Target, the acetyltransferase RimI (ribosomal protein S18 acetylase) from Lachnospiraceae: MTADDYEGVAGLWHTIKGFAIRSIDDSYEGVAKFLRRNPTTSVVARYKGEVVGAILCGHDGRRGCLYHVCVREDMRRKGIGKAMVVKCMEALKAEEISKVSLIAFTKNDVGNAFWKEIGWTERLDLNYYDFTLNTENIVRFNS

Starting binder, a 63-residue minibinder: MEVKEYALPRVKTENGPAILFAREYKRNGSTVLELEERPLDPDYEYIFVKDENGFYTVRRRKR

The two are predicted to dock like this:
């Protein structure tokens, strides 16, 4: 995935019910900045000239993280999601990263079942804490 | 440019069973998966060999 994929990827994001879109992070400039720092680890899947899947993937030299893991609704249950995740993990391994993680809403039953099915470990022994550094980064959830 | 190709799980379509292929290549170091559905040809037997990641190499021979 490169910045040239942004229009197709952002278009896909806006079709996913319940997806959280953040005004700064998910802008063209925010995504371009992310991809400059992490040029090799994100994945895009295309079908008949359209973006049908995407993962923003990055690392800080220590741990990898996945963001916005998605497959277009009509293309799901075909192994595309697993294929993209595997390629993100291969790219992270090539950068000598030993562990990757993501954060999912507890009520996202379909997504949580997917991670368990492909063998990822659910962590029940951790707390997640965040702090907003820029209040202009406004979140909106797709309806 | 290196291109790798592998099959994903079989899918059903309006026109019968098909194989979804992923053609993988790098673009500026980043991975792209180009997906293509290819229908099964009834004149051929298809042999699937699973790799360590659960992807398939597909070969076929005439029945």
């Amino acid at each position: 995935m490169t910045a040239d994929d942004y229009e197709g990827v952002a278009g896909l994001w806006h079709t996913i019910k319940g997806f959280a879109i953040r005004s700064i992070d998910d802008s063209y400039e925010g995504v371009a900045k992310f991809l400059r720092r992490n040029p090799t680890t994100s994945v895009v899947a295309r079908y008949k000239g359209e973006v049908v899947g995407a993962i923003l993937c990055g690392h800080d030299g220590r741990r990898g993280c996945l963001y916005h893991v998605c497959v277009r609704e009509d293309m799901r249950r075909k192994g595309i999601g697993k294929a993209m995740v595997v390629k993100c993990m291969e790219a992270l391994k090539a950068e000598e990263i030993s562990k990757v993680s993501l954060i999912a809403f507890t009520k996202n039953d379909v997504g949580n079942a997917f991670w368990k099915e492909i063998g990822w470990t659910e962590r029940l022994d951790l707390n997640y804490y965040d702090f907003t550094l820029n209040t202009e980064n406004i979140v909106r959830f797709n309806s | 440019m290196e291109v790798k190709e592998y099959a994903l799980p079989r899918v059903k379509t309006e026109n019968g069973p098909a194989i979804l292929f992923a053609r993988e290549y790098k673009r500026n170091g980043s991975t792209v998966l180009e997906l293509e559905e290819r229908p099964l040809d009834p004149d051929y037997e298809y042999i699937f060999v699973k790799d360590e990641n659960g992807f398939y190499t597909v070969r076929r021979r005439k029945r």

The site on the target comprised a strand running from Val43 to Tyr47, a helix containing Ile80, Ala83, Met84, Val86, Lys87 and Glu90, and nearby loops and N-terminal residues. The binder's third strand paired with the target strand through backbone hydrogen bonds, while side chains from its other strands reached the helix and the loop at Lys78 and Gly79.

All structures and outcomes here came from computational prediction, and real binding may differ. Each variant was compared with its parent, the best design up to that point.

## Variant 1: F21Y and F55M

With F21Y and F55M, predicted binding improved. Binder position 21 had no steady contact with the target before or after. Met55 lay against the target's Ala83 and Val86, as Phe55 had, and the binder's Asn53 gained contact with Glu90. Flexible methionine may have suited this helix surface better than a rigid ring, but the mutations were not tested separately. Both were carried forward.

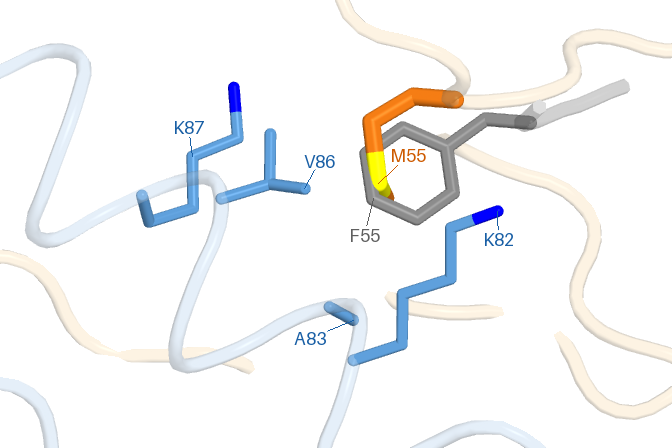
F55M beside target Lys82, Ala83, Val86 and Lys87, with the old side chain in gray, the new one in orange and target residues in blue. Each close-up shows one of several predicted models, with close polar atoms joined by dashes; a bond that most other predictions lack is treated as absent in the text.

## Variant 2: L8I

The L8I variant was predicted to bind more weakly than the parent. On the binder's first strand, Ile8 kept leucine's contact with target Ile80 and added Gly79, while binder Pro9 lost its own contact with Gly79. Isoleucine branches closer to the backbone, which may have disturbed the local fit. Leu8 stayed.

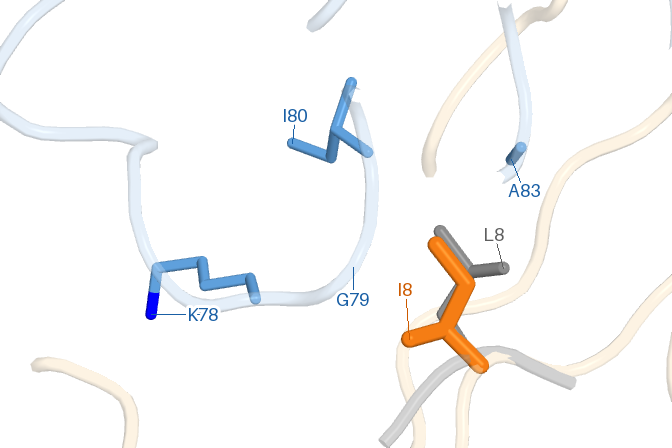
L8I with target Lys78, Gly79, Ile80 and Ala83.

## Variant 3: L33R and E37D

The L33R and E37D mutant looked like a large step backward in the prediction. No reliable binding arrangement emerged. In the parent, Leu33 sat among the target's Val43, Ala45, Ala83 and Met84, and Glu37 hydrogen-bonded to Tyr47. Burying a charged arginine in that nonpolar pocket was probably costly, although the shorter Asp37 could also have contributed. Neither was kept.

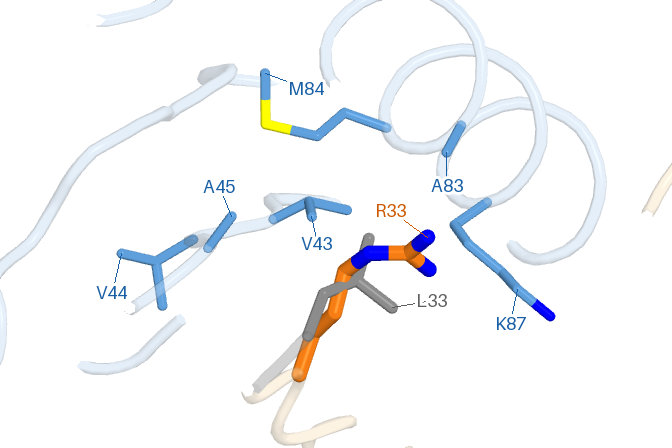
L33R with target Val43, Val44, Ala45, Ala83, Met84 and Lys87.

## Variant 4: L35A and E37W

Two mutations were made in the third strand, L35A and E37W, and the predicted result was a steep decline. Ala35 retained the backbone hydrogen bond to target Arg46 but lost leucine's packing against Arg46, Tyr47 and Ile80. Trp37 touched Tyr47 and Lys78 but gave up glutamate's hydrogen bond to Tyr47. Either loss could have mattered, and the larger ring apparently did not compensate. The parent stood.

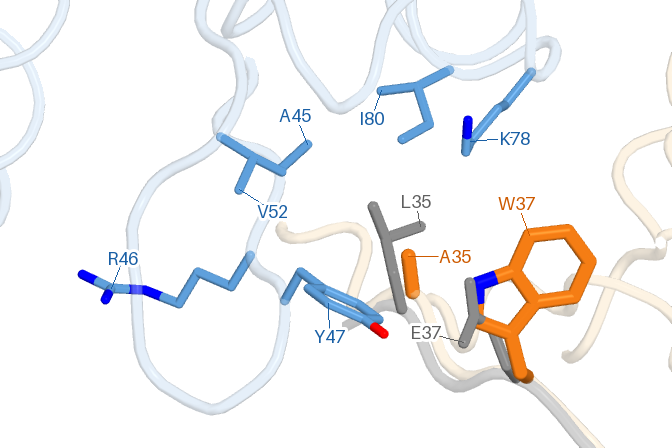
L35A and E37W with target Ala45, Arg46, Tyr47, Val52, Lys78 and Ile80.

## Variant 5: E24K and M55W

Under E24K and M55W, modelled binding was far worse. The complex could no longer be placed with confidence. Glu24, on the binder's second strand, had formed a salt bridge with target Lys87, so lysine there would have put like charges together. Tryptophan may also have been too bulky for the space Met55 occupied over Ala83 and Val86. The two effects could not be separated, and both mutations were dropped.

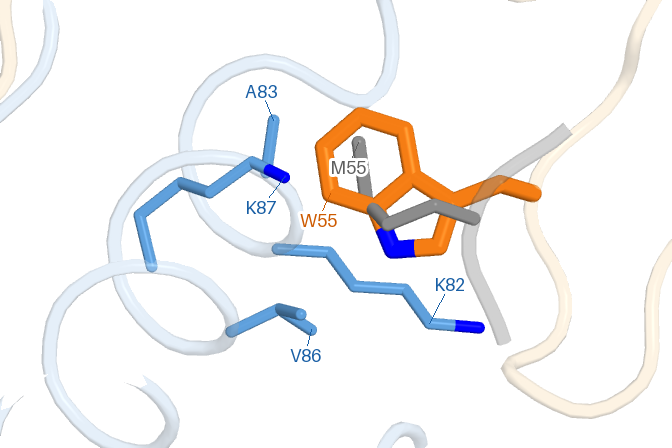
M55W with target Lys82, Ala83, Val86 and Lys87.

## Variant 6: P9T

By the model's reckoning, P9T gave a stronger binder than the parent. Pro9 had touched target Lys78 and Gly79, whereas Thr9 touched only Lys78. Elsewhere, the backbone of binder Gly54 gained a hydrogen bond to Lys82. The local contacts did not explain the gain, but proline lacks a backbone NH, and replacing it may have let the first strand settle better. This variant became the parent.

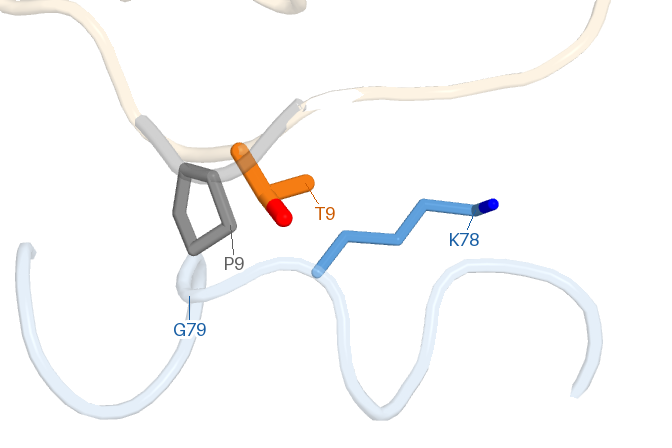
P9T beside target Lys78 and Gly79.

## Variant 7: Y6F and M55R

When it came to Y6F and M55R, predicted binding got worse. Binder Tyr6 had rested on target Lys87 and hydrogen-bonded to it, while Phe6, lacking the hydroxyl, touched Ala83 instead. Arg55 formed a salt bridge with Glu90, but it lay near the like-charged Lys87 and lost methionine's contacts with Ala83 and Val86. The new ion pair apparently did not cover the combined losses, and neither mutation was retained.

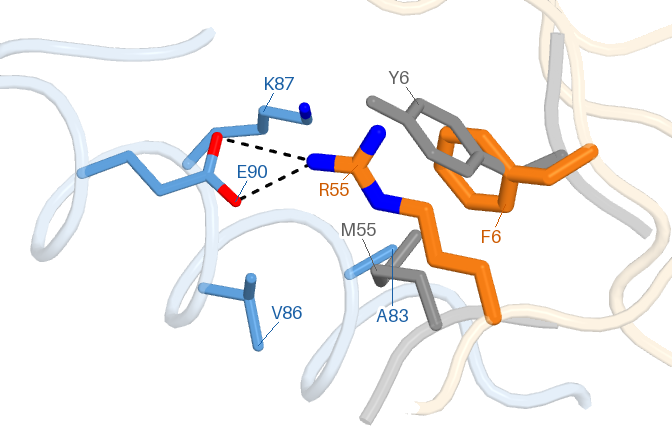
M55R and Y6F with target Ala83, Val86, Lys87 and Glu90.

## Variant 8: L8I and G29E

Set against the parent, the L8I and G29E variant was a weaker binder in the model. This time Ile8 touched target Gly79 and lost Ile80. Binder loop position 29 only grazed Pro39 and Thr40, whether glycine or glutamate. L8I had already been unfavorable alone, making it the likelier cause, though removing a loop glycine can also carry a cost. The parent was unchanged.

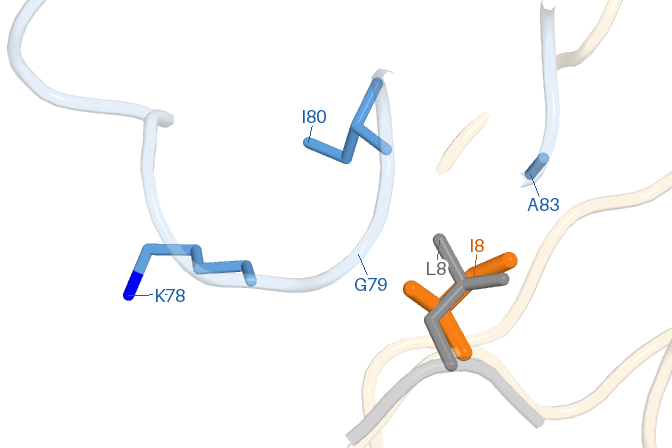
L8I with target Lys78, Gly79, Ile80 and Ala83.

## Variant 9: L8M and L33V

The L8M and L33V mutant looked like a step backward in the model. Met8 kept contact with target Ile80 and added Gly79. Val33 preserved the backbone hydrogen bonds to Val44 and Arg46, but its side chain reached only Ala45, losing Val43, Ala83 and Met84. An underfilled pocket was a plausible explanation, though this pair alone could not establish it. Both leucines stayed.

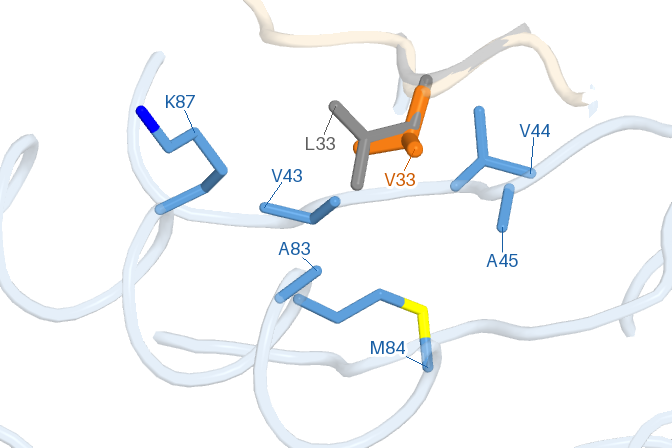
L33V with target Val43, Val44, Ala45, Ala83, Met84 and Lys87.

## Variant 10: R27H and N28S

The binder received R27H and N28S, with essentially no change in predicted binding. His27 traded arginine's salt bridge with target Asp5 for contact with Thr2. Loop position 28 merely brushed Thr2 and Pro39 in both forms. The salt bridge seemed dispensable, as ion pairs at an interface's edge often are. The parent was retained.

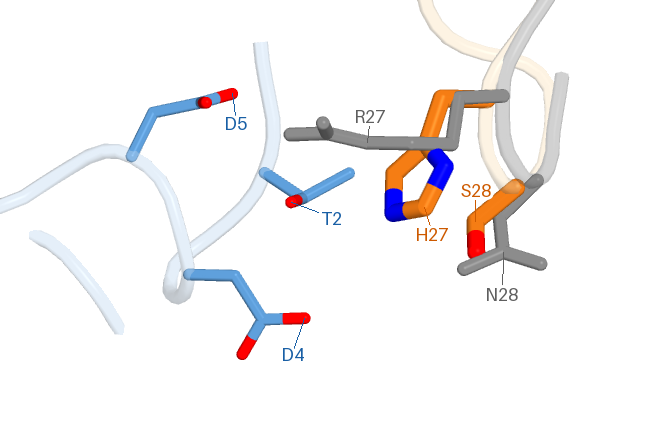
R27H and N28S near target Thr2, Asp4 and Asp5.

## Variant 11: E34H

Under E34H, computed binding was about the same. Binder Glu34 had lain against target Arg46 and formed a salt bridge with it, while His34 hardly reached it. The backbone hydrogen bond between binder Thr31 and target Val44 was also lost. The ion pair probably added little, since water competes well for exposed charges. Glu34 stayed.

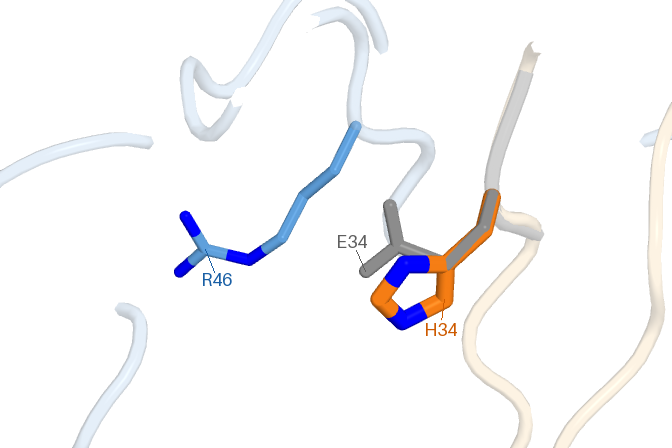
E34H beside target Arg46.

## Variant 12: N53V

The model rated N53V about as good a binder as the parent. In a binder loop facing the helix, Asn53 had hydrogen-bonded to target Glu90, and Val53 leaned on Val86 instead. A polar contact and a nonpolar one seemed interchangeable here. The mutation was not carried forward.

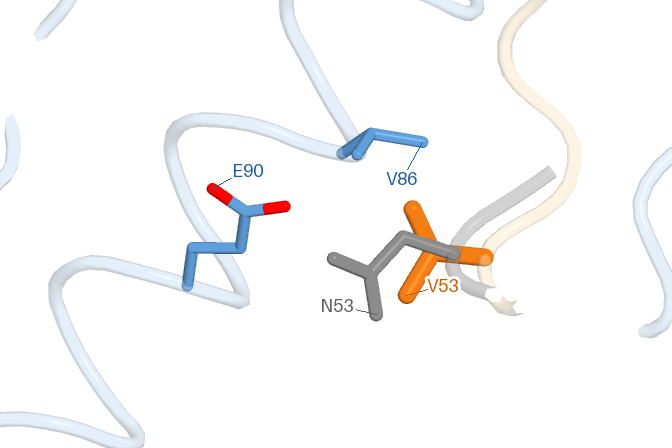
N53V with target Val86 and Glu90.

## Variant 13: T9Q

As for T9Q, predicted binding stayed roughly where it was. Gln9 kept threonine's contact with target Lys78 and added a hydrogen bond to the backbone of Arg77, while binder Gly54 lost its bond to Lys82. That two such different polar residues performed alike suggested that the earlier gain came from removing proline. Thr9 remained.

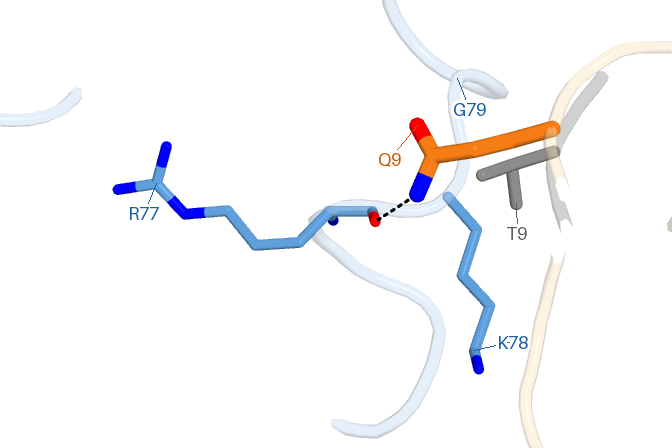
T9Q with target Arg77, Lys78 and Gly79.

## Variant 14: L20D and L33Q

Compared with the parent, the L20D and L33Q variant was predicted to bind far more weakly. The model found no convincing way to dock it. Leu20, on the binder's second strand, had covered target Lys78 and Ile80, and Leu33 had filled the pocket between strand and helix. Both mutations put polar groups against largely nonpolar surfaces, where shedding water is probably costly. Their shares were unknown, and both were discarded.

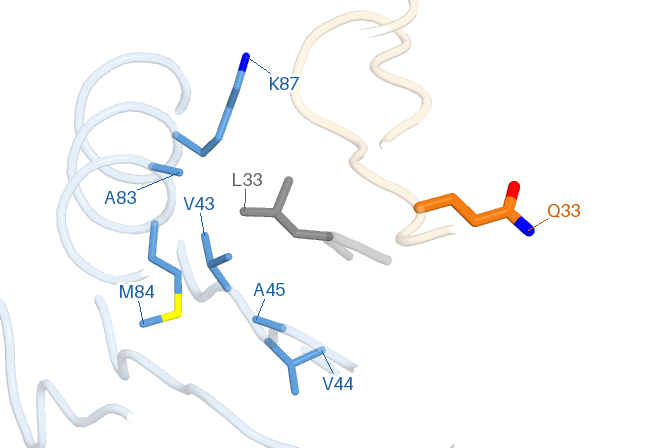
L33Q, with the variant laid onto the earlier design's pose, among target Val43, Val44, Ala45, Ala83, Met84 and Lys87.

## Variant 15: E24Y and S30L

The E24Y and S30L mutant looked like an improvement in the prediction. Tyr24 still lay against target Lys87, without the salt bridge. Ser30 had touched Met1 and hydrogen-bonded to the backbones of Met1 and Ser42, whereas Leu30 nestled against Met1, Ser42, Val43 and Val44. Binder Thr31 switched a backbone hydrogen bond from Met1 to Ser42, and binder Lys26 gained a bond to the Thr40 backbone. Broader packing and adjusted strand pairing may both have helped. The two mutations entered the parent together.

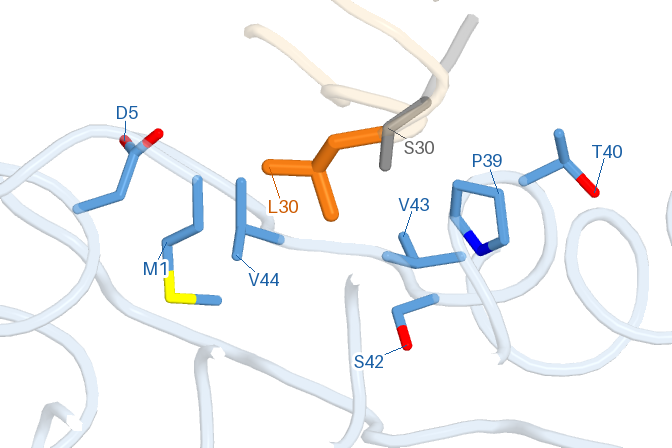
S30L with target Met1, Asp5, Pro39, Thr40, Ser42, Val43 and Val44.

## Variant 16: R27E and V32Y

The mutations R27E and V32Y brought a decline in predicted binding. Glu27 lost the salt bridge to target Asp5 and made no lasting contact. Val32 had only skimmed Val44 and Arg46, while Tyr32 pressed on both and hydrogen-bonded to Asp5. However, binder Leu30 lost Val43, and Lys26 lost Thr40. Since His27 had been tolerated, a negative charge near Asp5 or displacement by the tyrosine seemed likelier causes than the missing salt bridge. Neither mutation was kept.

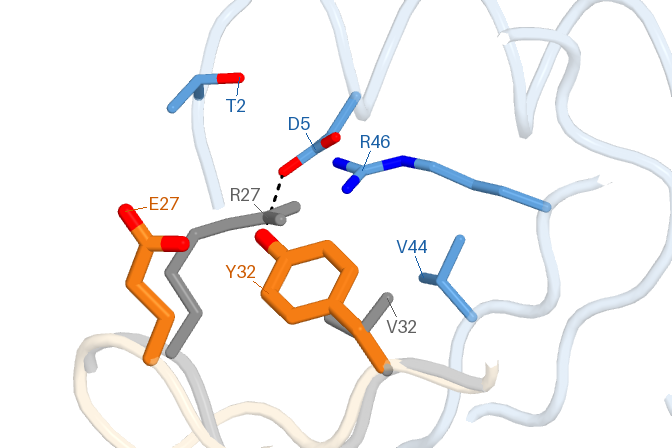
V32Y and R27E with target Thr2, Asp5, Val44 and Arg46.

## Variant 17: L30S

Under L30S, modelled binding was far worse. Ser30 touched target Met1 and bonded to its backbone, but leucine's contacts with Ser42, Val43 and Val44 disappeared. So did the hydrogen bonds from binder Lys26 to Thr40 and from Thr31 to Ser42. Because Tyr24 remained, this reversion isolated position 30 and suggested that leucine had driven the gain in variant 15. Leu30 stayed.

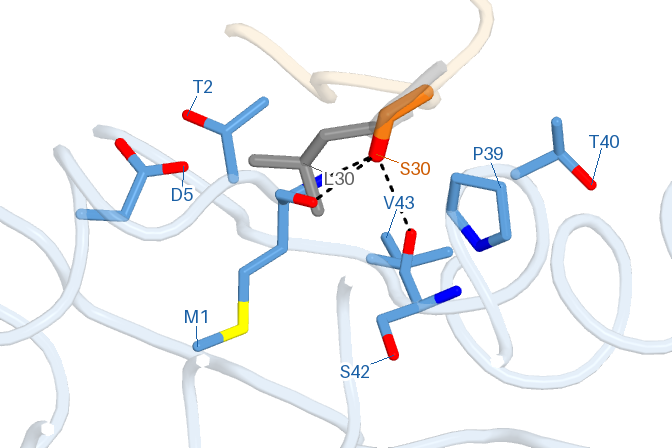
L30S with target Met1, Thr2, Asp5, Pro39, Thr40, Ser42 and Val43.

## Variant 18: E37L

By the model's estimate, E37L was a weaker binder than the parent. Leu37 still touched target Tyr47 but could not form glutamate's hydrogen bond, and no other contact changed. This pointed to a real role in the model for that polar contact, which Trp37 had also lacked. Glu37 was retained.

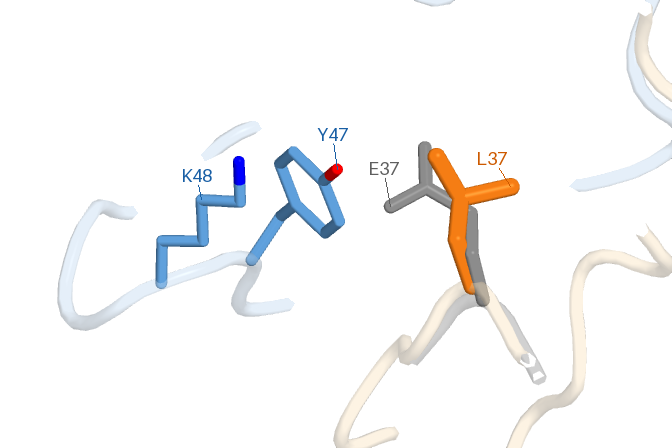
E37L beside target Tyr47 and Lys48.

## Variant 19: L8M and N53V

With L8M and N53V, predicted binding stayed about level. Met8 spread from target Ile80 onto Gly79 and Ala83, while binder Leu20 lost Ile80. Val53 gave up the hydrogen bond to Glu90 and scarcely touched Lys82 and Val86. As N53V had been neutral alone, methionine appeared acceptable at position 8, which made L33V the likelier cause of the decline in variant 9. The parent stood.

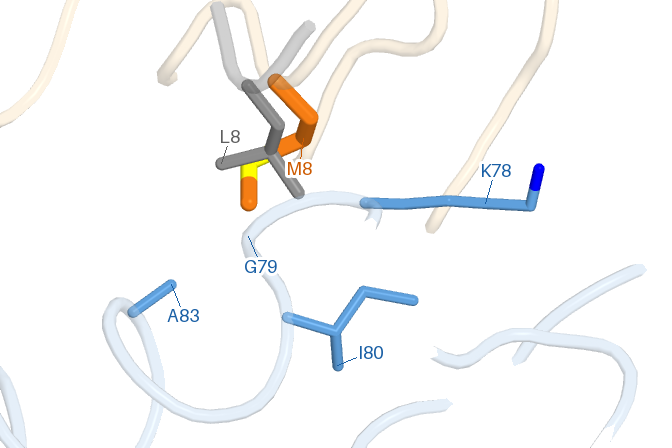
L8M with target Lys78, Gly79, Ile80 and Ala83.

## The resulting design

The best design was variant 15, carrying P9T, F21Y, E24Y, S30L and F55M. It was predicted to bind far better than the starting binder, with a confidently modelled interface.

Final sequence: MEVKEYALTRVKTENGPAILYARYYKRNGLTVLELEERPLDPDYEYIFVKDENGMYTVRRRKR

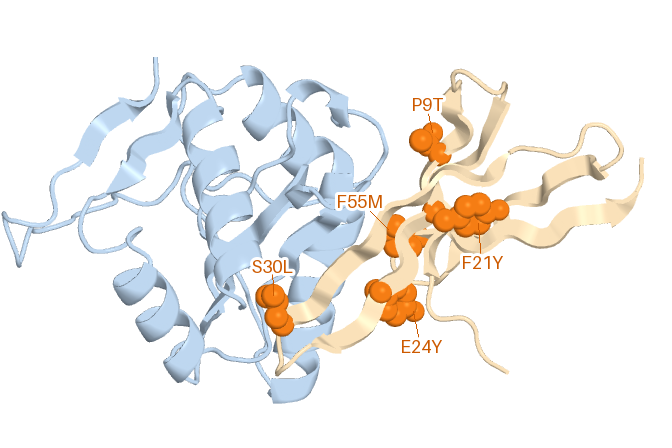
The whole final complex, with the target in pale blue, the binder in pale orange and side chains that differ from the start as orange spheres.

## What the target wanted

The predictions favored a binder strand paired with target Ser42, Val44 and Arg46 and lined with sizeable nonpolar side chains. Leucine at binder position 30, against Met1, Val43 and Val44, had the clearest support. Leu33 filled the pocket between strand and helix, and Leu35 and Leu20 covered Ile80, although these were only changed in paired mutations. Position 37 favored glutamate, hydrogen-bonded to Tyr47.

Along the helix and its preceding loop, the predictions favored leucine or methionine over isoleucine at position 8, and threonine or glutamine over proline at 9. Met55 over Ala83 and Val86, and Tyr6 beside Lys87 and Glu90, belonged to the best design, though neither was tested alone. Position 53 and the salt bridges at 27 and 34 were more forgiving.

The predictions argued against shrinking the interface leucines or making them polar, and against losing the hydrogen bond to Tyr47. Less certainly, they disfavored tryptophan at 55, positive charge near target Lys87 and negative charge near target Asp5.